The target is a sigma factor from Nocardia, possibly a single domain of it.

Target sequence: MDGGTSALHRAVDAAARGDGDALGALLEQVRPFVTRYCRARLGTGPADAVATGICADLLTALPRFRESGGSFLAFAYRIASRTVADVLRRRGASSPEPLGELPESQREVLVLRLVLGLSADETARALHTTIGVVRVTQHRALDTLRTTLAA

Starting binder sequence: LAERLARRLEAILSDGDGDRRRRRRELRALFLEVLNEIDDRFDESDDPPPDALRYIIEIILDFGEQFFDGGE

The predicted pose of the binder on its target:
Amino acid sequence: MDGGTSALHRAVDAAARGDGDALGALLEQVRPFVTRYCRARLGTGPADAVATGICADLLTALPRFRESGGSFLAFAYRIASRTVADVLRRRGASSPEPLGELPESQREVLVLRLVLGLSADETARALHTTIGVVRVTQHRALDTLRTTLAA
Amino acid sequence: LAERLARRLEAILSDGDGDRRRRRRELRALFLEVLNEIDDRFDESDDPPPDALRYIIEIILDFGEQFFDGGE
């Protein structure tokens, strides 16, 4: 009954020990998270293929996550964001508008908070910053988008 | 409120005969309303905005380049 975070961590533990049913259940829970991130950062065309690769990387990285002890969604974000950054760099591309216009910090806060639905605390942990910085950055990002959309 | 905004999104996307430029303006206006609602009600909240508002944002961003392909 308690939130999905506990159930997700139990699935991670079982999957890391090689439980195939737990592995499948973990993928079903994490794939939408990764796919949404990829669509926001890469656009819908390349997103599904890149998301599949990120999910595979997450499964390979489960032992390292267990050693780190942090939030699994923050861990997933870190792998996803690094992979997406590499994809954009290799292609010489930017994220689709309007996100492409935002400074990196504003874009990532918006995506984590508004697309992926992380709390301010979870977002701060994923970005290695404070809740206060997250809230200020969110406000600035919303203001930047409103200015862009009103033009 | 979120339900009303979601119905407005559905109406905009369902208008297959509508002028493309008009649909873009309506989507921009809708996006602004969603952003203002988030800023007004959720700016200082630890919790994320409601699922309904986030779904609207996700759909608008998925239409990104079509939605924001203005010139300069």

All structures and binding effects described here are computed, and none has been measured.

Round 1 introduces N36D and S45T into the starting binder, and predicted binding is essentially unchanged. In helix 2, Asp36 turns a marginal contact with target Arg146 into a salt bridge. In the following loop, Thr45 keeps serine's backbone hydrogen bond to target Arg113. Binder Glu44 loses its backbone bond to target Arg135, which may offset the new bridge. The starting design remains the reference.

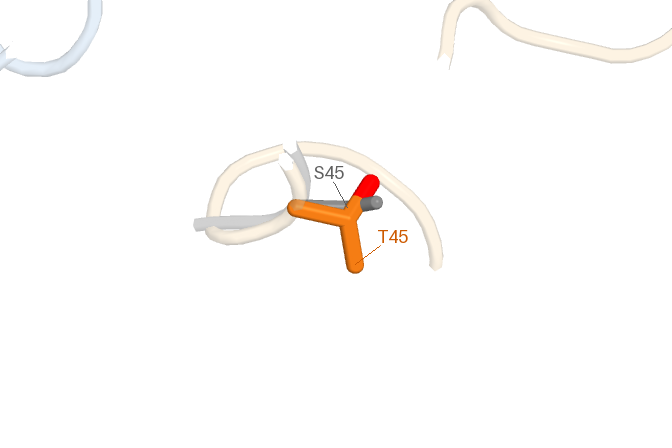
S45T, with the old side chain gray and the new one orange; target residues, blue in these close-ups, are too distant to appear here. Only one of the repeated predictions is pictured each time, with dashes for its possible hydrogen bonds; a bond that most other predictions lack is treated as absent in the text.

Round 2 combines L32I and D39E in helix 2, for a predicted gain. Ile32 retains leucine's contacts with target Arg146 and Leu149 and adds Ala150. Glu39 preserves the hydrogen bond to target His139 and the salt bridge to Arg146, although it lies near the like-charged Asp143. Broader nonpolar contact may help, but neither substitution is tested alone. Both enter the reference.

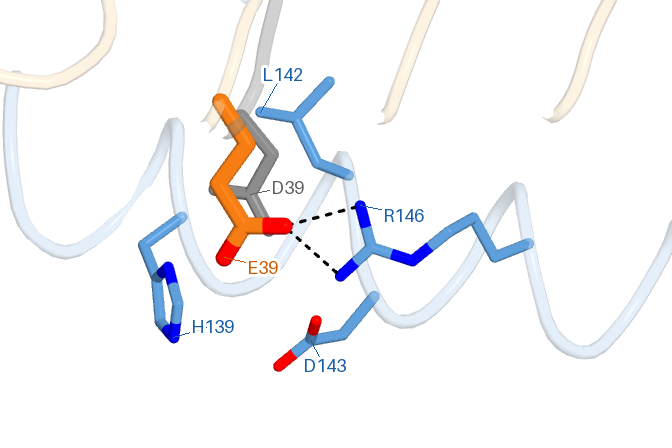
D39E with target His139, Leu142, Asp143 and Arg146.

In round 3, R28K and P49L make predicted binding stronger. Lys28, in helix 2, rests against target Leu149, whose backbone the arginine had hydrogen-bonded. Leu49 meets target Leu114, as proline did. Nearby, binder Asp46 and Arg54 gain contacts with target Ala120 and Val115, while other loop contacts disappear. Removing proline may let the loop settle differently, though the contacts give no clear explanation. Both substitutions carry forward.

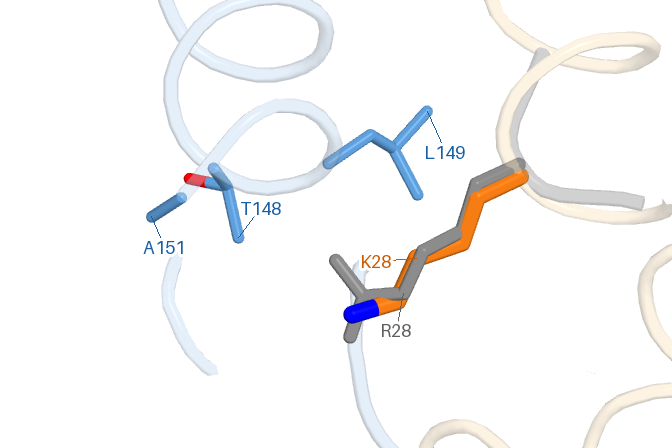
R28K with target Thr148, Leu149 and Ala151.

Round 4 pairs L35M with I57T and produces a large predicted loss. Met35, in helix 2, touches target Leu142 as well as Leu145 and Arg146. Thr57, in helix 3, still meets target Leu114, but brings a hydroxyl to a hydrophobic contact. Burying that polar group could be costly, as could ordering the flexible methionine. The reference stands.

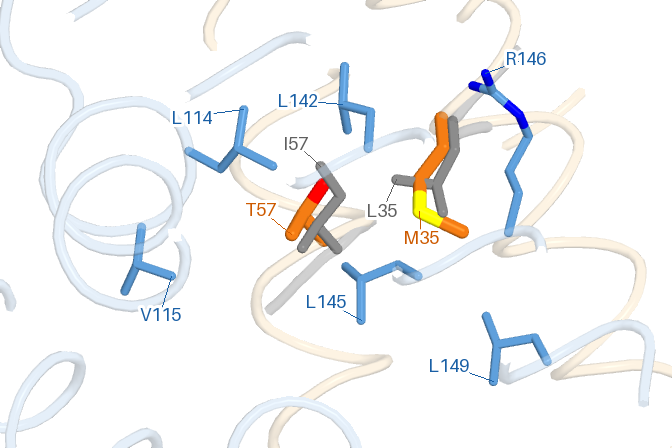
L35M and I57T with target Leu114, Val115, Leu142, Leu145, Arg146 and Leu149.

With F31L and F68L in round 5, predicted binding holds level. Leu31, in helix 2, keeps target Leu149 but gives up Pro98 and Leu145. Leu68, in helix 3, loses the ring's contacts with target Glu97, Pro98 and Leu149. These aromatic contacts appear to add little, and neither substitution is adopted.

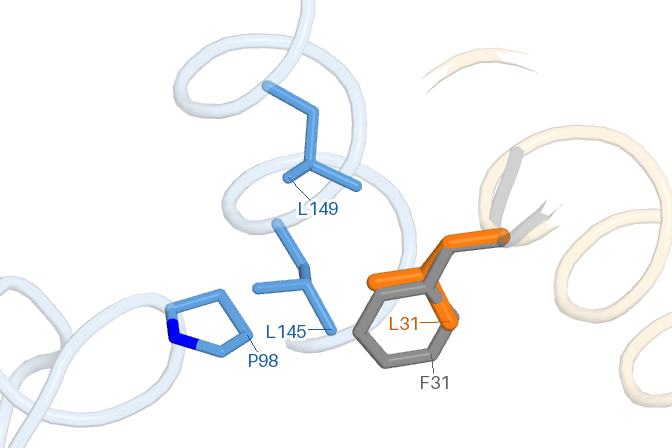
F31L with target Pro98, Leu145 and Leu149.

Round 6 tests E33D, E39A and F68A, with no appreciable predicted change. Position 33, in helix 2, has no lasting target contact either way, and Ala68 sheds those of phenylalanine. Ala39 loses the salt bridge to target Arg146 but also escapes the repulsion from Asp143, so the two effects may cancel. The reference is retained.

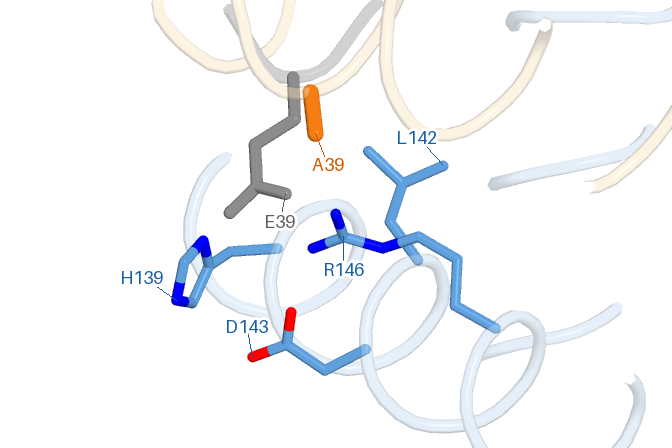
E39A with target His139, Leu142, Asp143 and Arg146.

The loop substitutions D46G and D47T make predicted binding much weaker in round 7. The backbone hydrogen bonds from position 46 to target Ala120 and from position 47 to target Arg113 both survive. Gly46, however, loses the salt bridge to target Arg135 and the packing against Ala120. This lost anchor and glycine's flexibility are plausible causes, although Thr47 may contribute. Both aspartates stay.

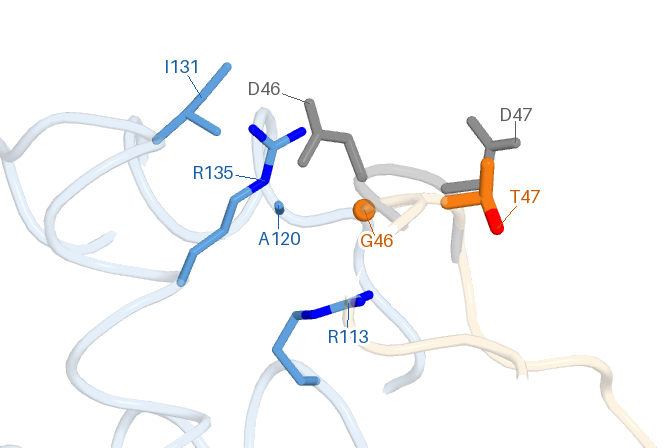
D46G and D47T with target Arg113, Ala120, Ile131 and Arg135.

Round 8 brings E58I and D69R, and the result is a predicted gain. In helix 3, Glu58 lay against target Arg36, whereas Ile58 meets the hydrophobic Val115. In the C-terminal loop, Arg69 makes no lasting contact but replaces an acid that grazed target Pro96 and Glu97. Better nonpolar packing, less repulsion or both could account for the gain. This design becomes the reference.

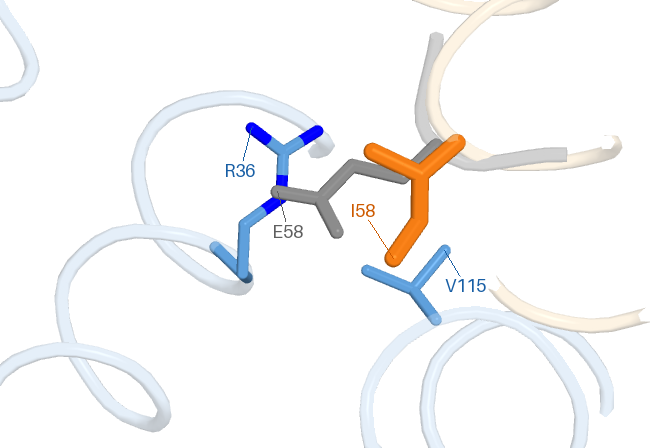
E58I with target Arg36 and Val115.

In round 9, E39M and P48I give a predicted loss. Met39 lies along target Leu142, Asp143 and Arg146, without glutamate's hydrogen bond to His139 or its salt bridge. Ile48, in the loop, keeps target Ser119 but loses Leu118. Because alanine was tolerated at position 39, the missing polar bonds are an incomplete explanation; methionine's bulk among charged groups or the loss of proline's rigidity may matter. Neither is kept.

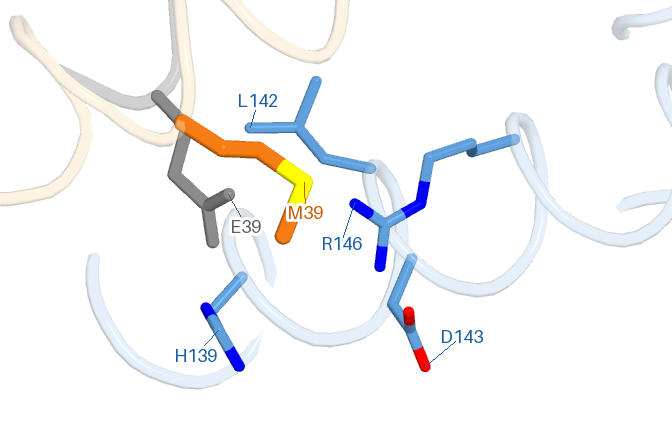
E39M with target His139, Leu142, Asp143 and Arg146.

Round 10 applies I38V and R54E, and predicted binding is far weaker. Val38, in helix 2, keeps isoleucine's contacts with target Leu114 and Leu142. In helix 3, Glu54 forms a salt bridge with target Arg36, abandoning arginine's contacts with Leu114 and Gly117 and its hydrogen bond to the Val115 backbone. Leaving this patch is the likelier cause, and the reference is unchanged.

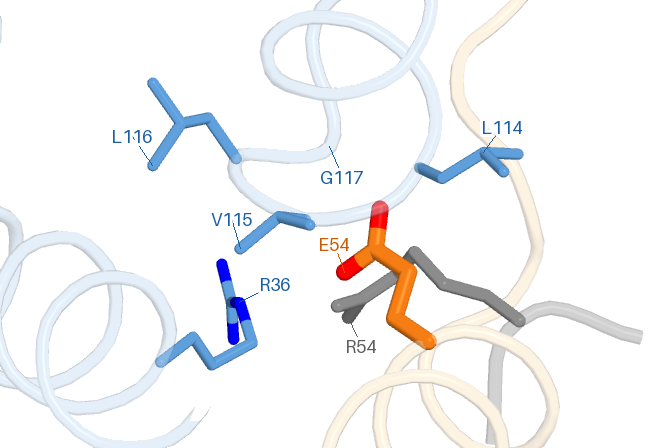
R54E with target Arg36, Leu114, Val115, Leu116 and Gly117.

D43R and F68A, in round 11, have a neutral predicted effect. Arg43, in helix 2, loses aspartate's hydrogen bond to target His139, and Ala68 again withdraws from target Glu97, Pro98 and Leu149. Neither set of contacts seems essential. The reference stays as it is.

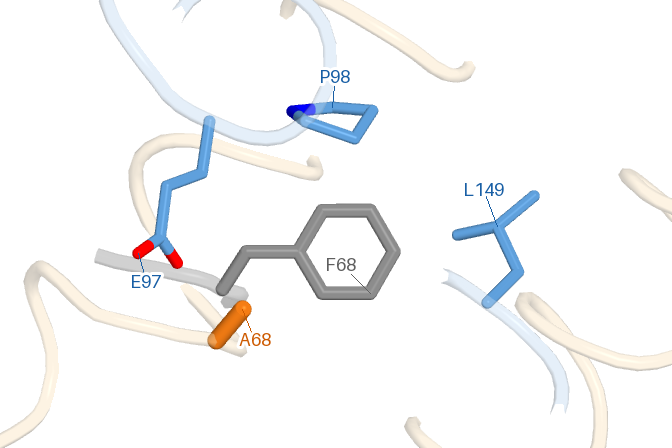
F68A with target Glu97, Pro98 and Leu149.

Round 12 combines F31Y and E65H, which weaken predicted binding. Tyr31 keeps target Leu149 but loses Pro98. His65, in helix 3, moves onto target Pro98, giving up glutamate's contact with Gly43 and its hydrogen bond to the Thr44 backbone. Leu31 also lost target Pro98 without penalty, so the tyrosine hydroxyl or the shifted histidine is a more plausible cause. Both are discarded.

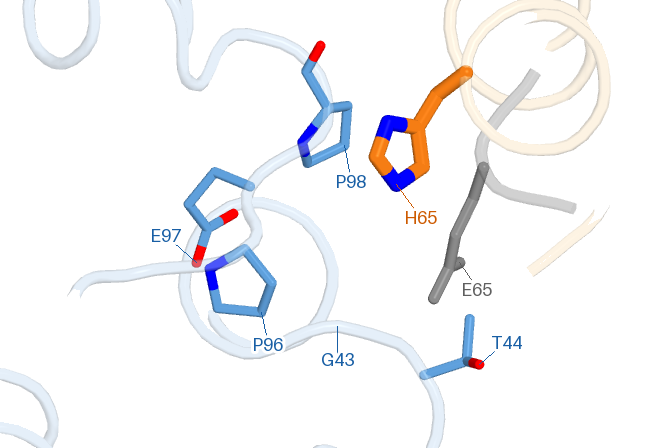
E65H with target Gly43, Thr44, Pro96, Glu97 and Pro98.

In round 13, K28R, I38A and G64L yield stronger predicted binding. The restored Arg28 hydrogen-bonds to the backbone of target Thr148 and Leu149 while lying against Leu149. Ala38 loses target Leu142 and only grazes Leu114. Leu64 just reaches target Pro98, and may stabilize helix 3 better than glycine. The individual contributions are unresolved, and all three join the reference.

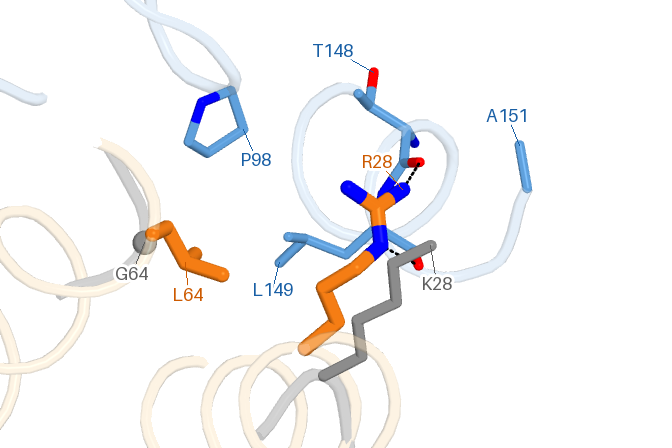
K28R and G64L with target Pro98, Thr148, Leu149 and Ala151.

Round 14 makes D43E and E65Q, leaving predicted binding about the same. Glu43 loses the hydrogen bond to target His139. Gln65 keeps target Pro96 and trades its contacts with Gly43 and Thr44 for a hydrogen bond to the Arg39 backbone. A flexible polar side chain may suffice at position 65, with or without charge. Neither substitution carries forward.

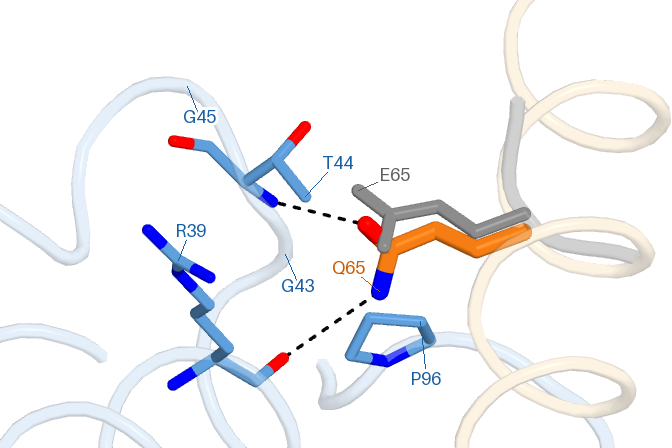
E65Q with target Arg39, Gly43, Thr44, Gly45 and Pro96.

For N36F and I57V in round 15, the prediction shows no real difference. Phe36 lies against target Arg146, replacing asparagine's hydrogen bond. Val57 only brushes target Leu114 and Val115. Since valine is close to threonine in size, this suggests that the loss in round 4 arose from polarity or from Met35, rather than from shortening residue 57. The reference is kept.

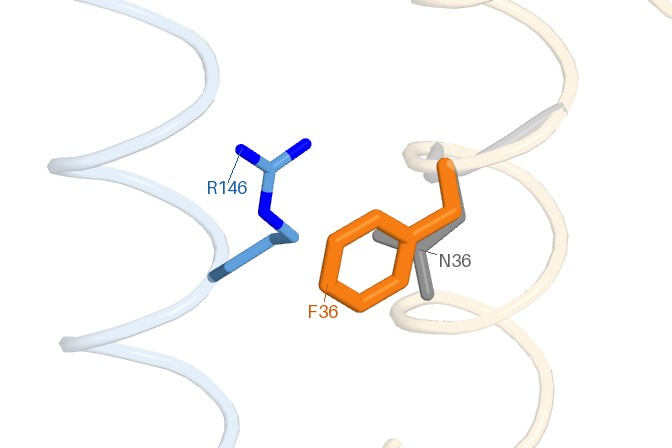
N36F with target Arg146.

Round 16 introduces R54Q and E72D, and predicted binding is comparable. Gln54 loses target Leu114 but still touches Val115 and hydrogen-bonds to its backbone. The terminal residue 72 has no persistent contact in either form. Glutamine can donate a hydrogen bond and glutamate cannot, so position 54 appears to need a donor more than a positive charge. The reference does not change.

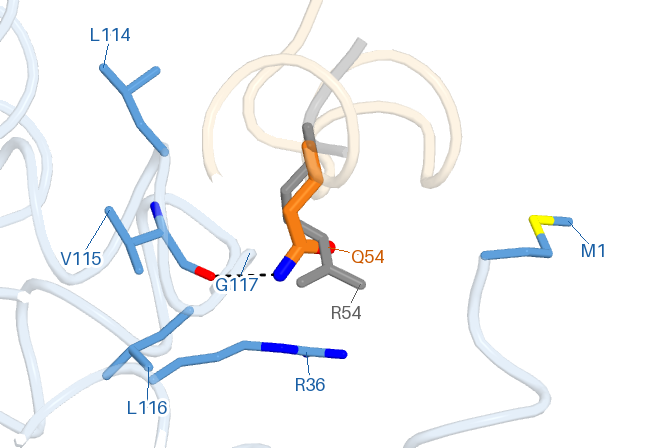
R54Q with target Arg36, Leu114, Val115, Leu116 and Gly117.

In round 17, E39Q and D62E bring neither a predicted gain nor a loss. Gln39 hydrogen-bonds to target His139 and Arg146 and keeps Leu142, giving up the salt bridge along with the repulsion from Asp143. In helix 3, Glu62 loses aspartate's salt bridge to target Arg36. Neither bridge appears necessary, and neither substitution is adopted.

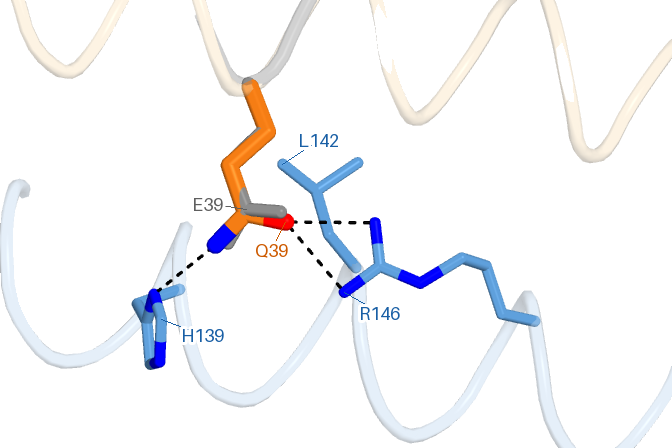
E39Q with target His139, Leu142 and Arg146.

The best design is the reference from round 13, which differs from the start by L32I, I38A, D39E, P49L, E58I, G64L and D69R. Its predicted binding is much stronger, and its interface is modelled with confidence.

Final binder sequence: LAERLARRLEAILSDGDGDRRRRRRELRALFIEVLNEAEDRFDESDDPLPDALRYIIIIILDFLEQFFRGGE

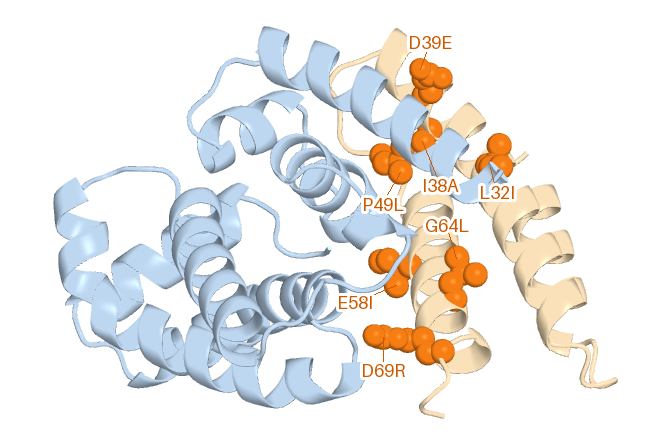
The final complex, with the target pale blue, the binder pale orange and side chains that differ from the start as orange spheres.

The predictions favor a hydrophobic binder surface with selected polar anchors, although each inference rests on combined substitutions. In helix 2, Phe31, Ile32, Leu35 and Phe42 cover the target stretch from Leu142 to Ala150, and Arg28 bonds to the backbone at its end. Leu49 and Ile57 supply nonpolar contact with target Leu114, and Leu61 with target Pro98 and Leu99. The favored anchors are Asp46 facing target Arg135, a hydrogen-bond donor at position 54 for the target Val115 backbone, and glutamate or glutamine at positions 39 and 65. Position 38 can be small, and positions 36, 43 and 68 tolerate varied side chains.

The predictions argue most strongly against the pairs containing glycine at 46, glutamate at 54 or threonine at 57, and also against E39M with P48I and F31Y with E65H. An added salt bridge brings no predicted benefit in either round 1 or round 10, where other contacts are lost as it forms.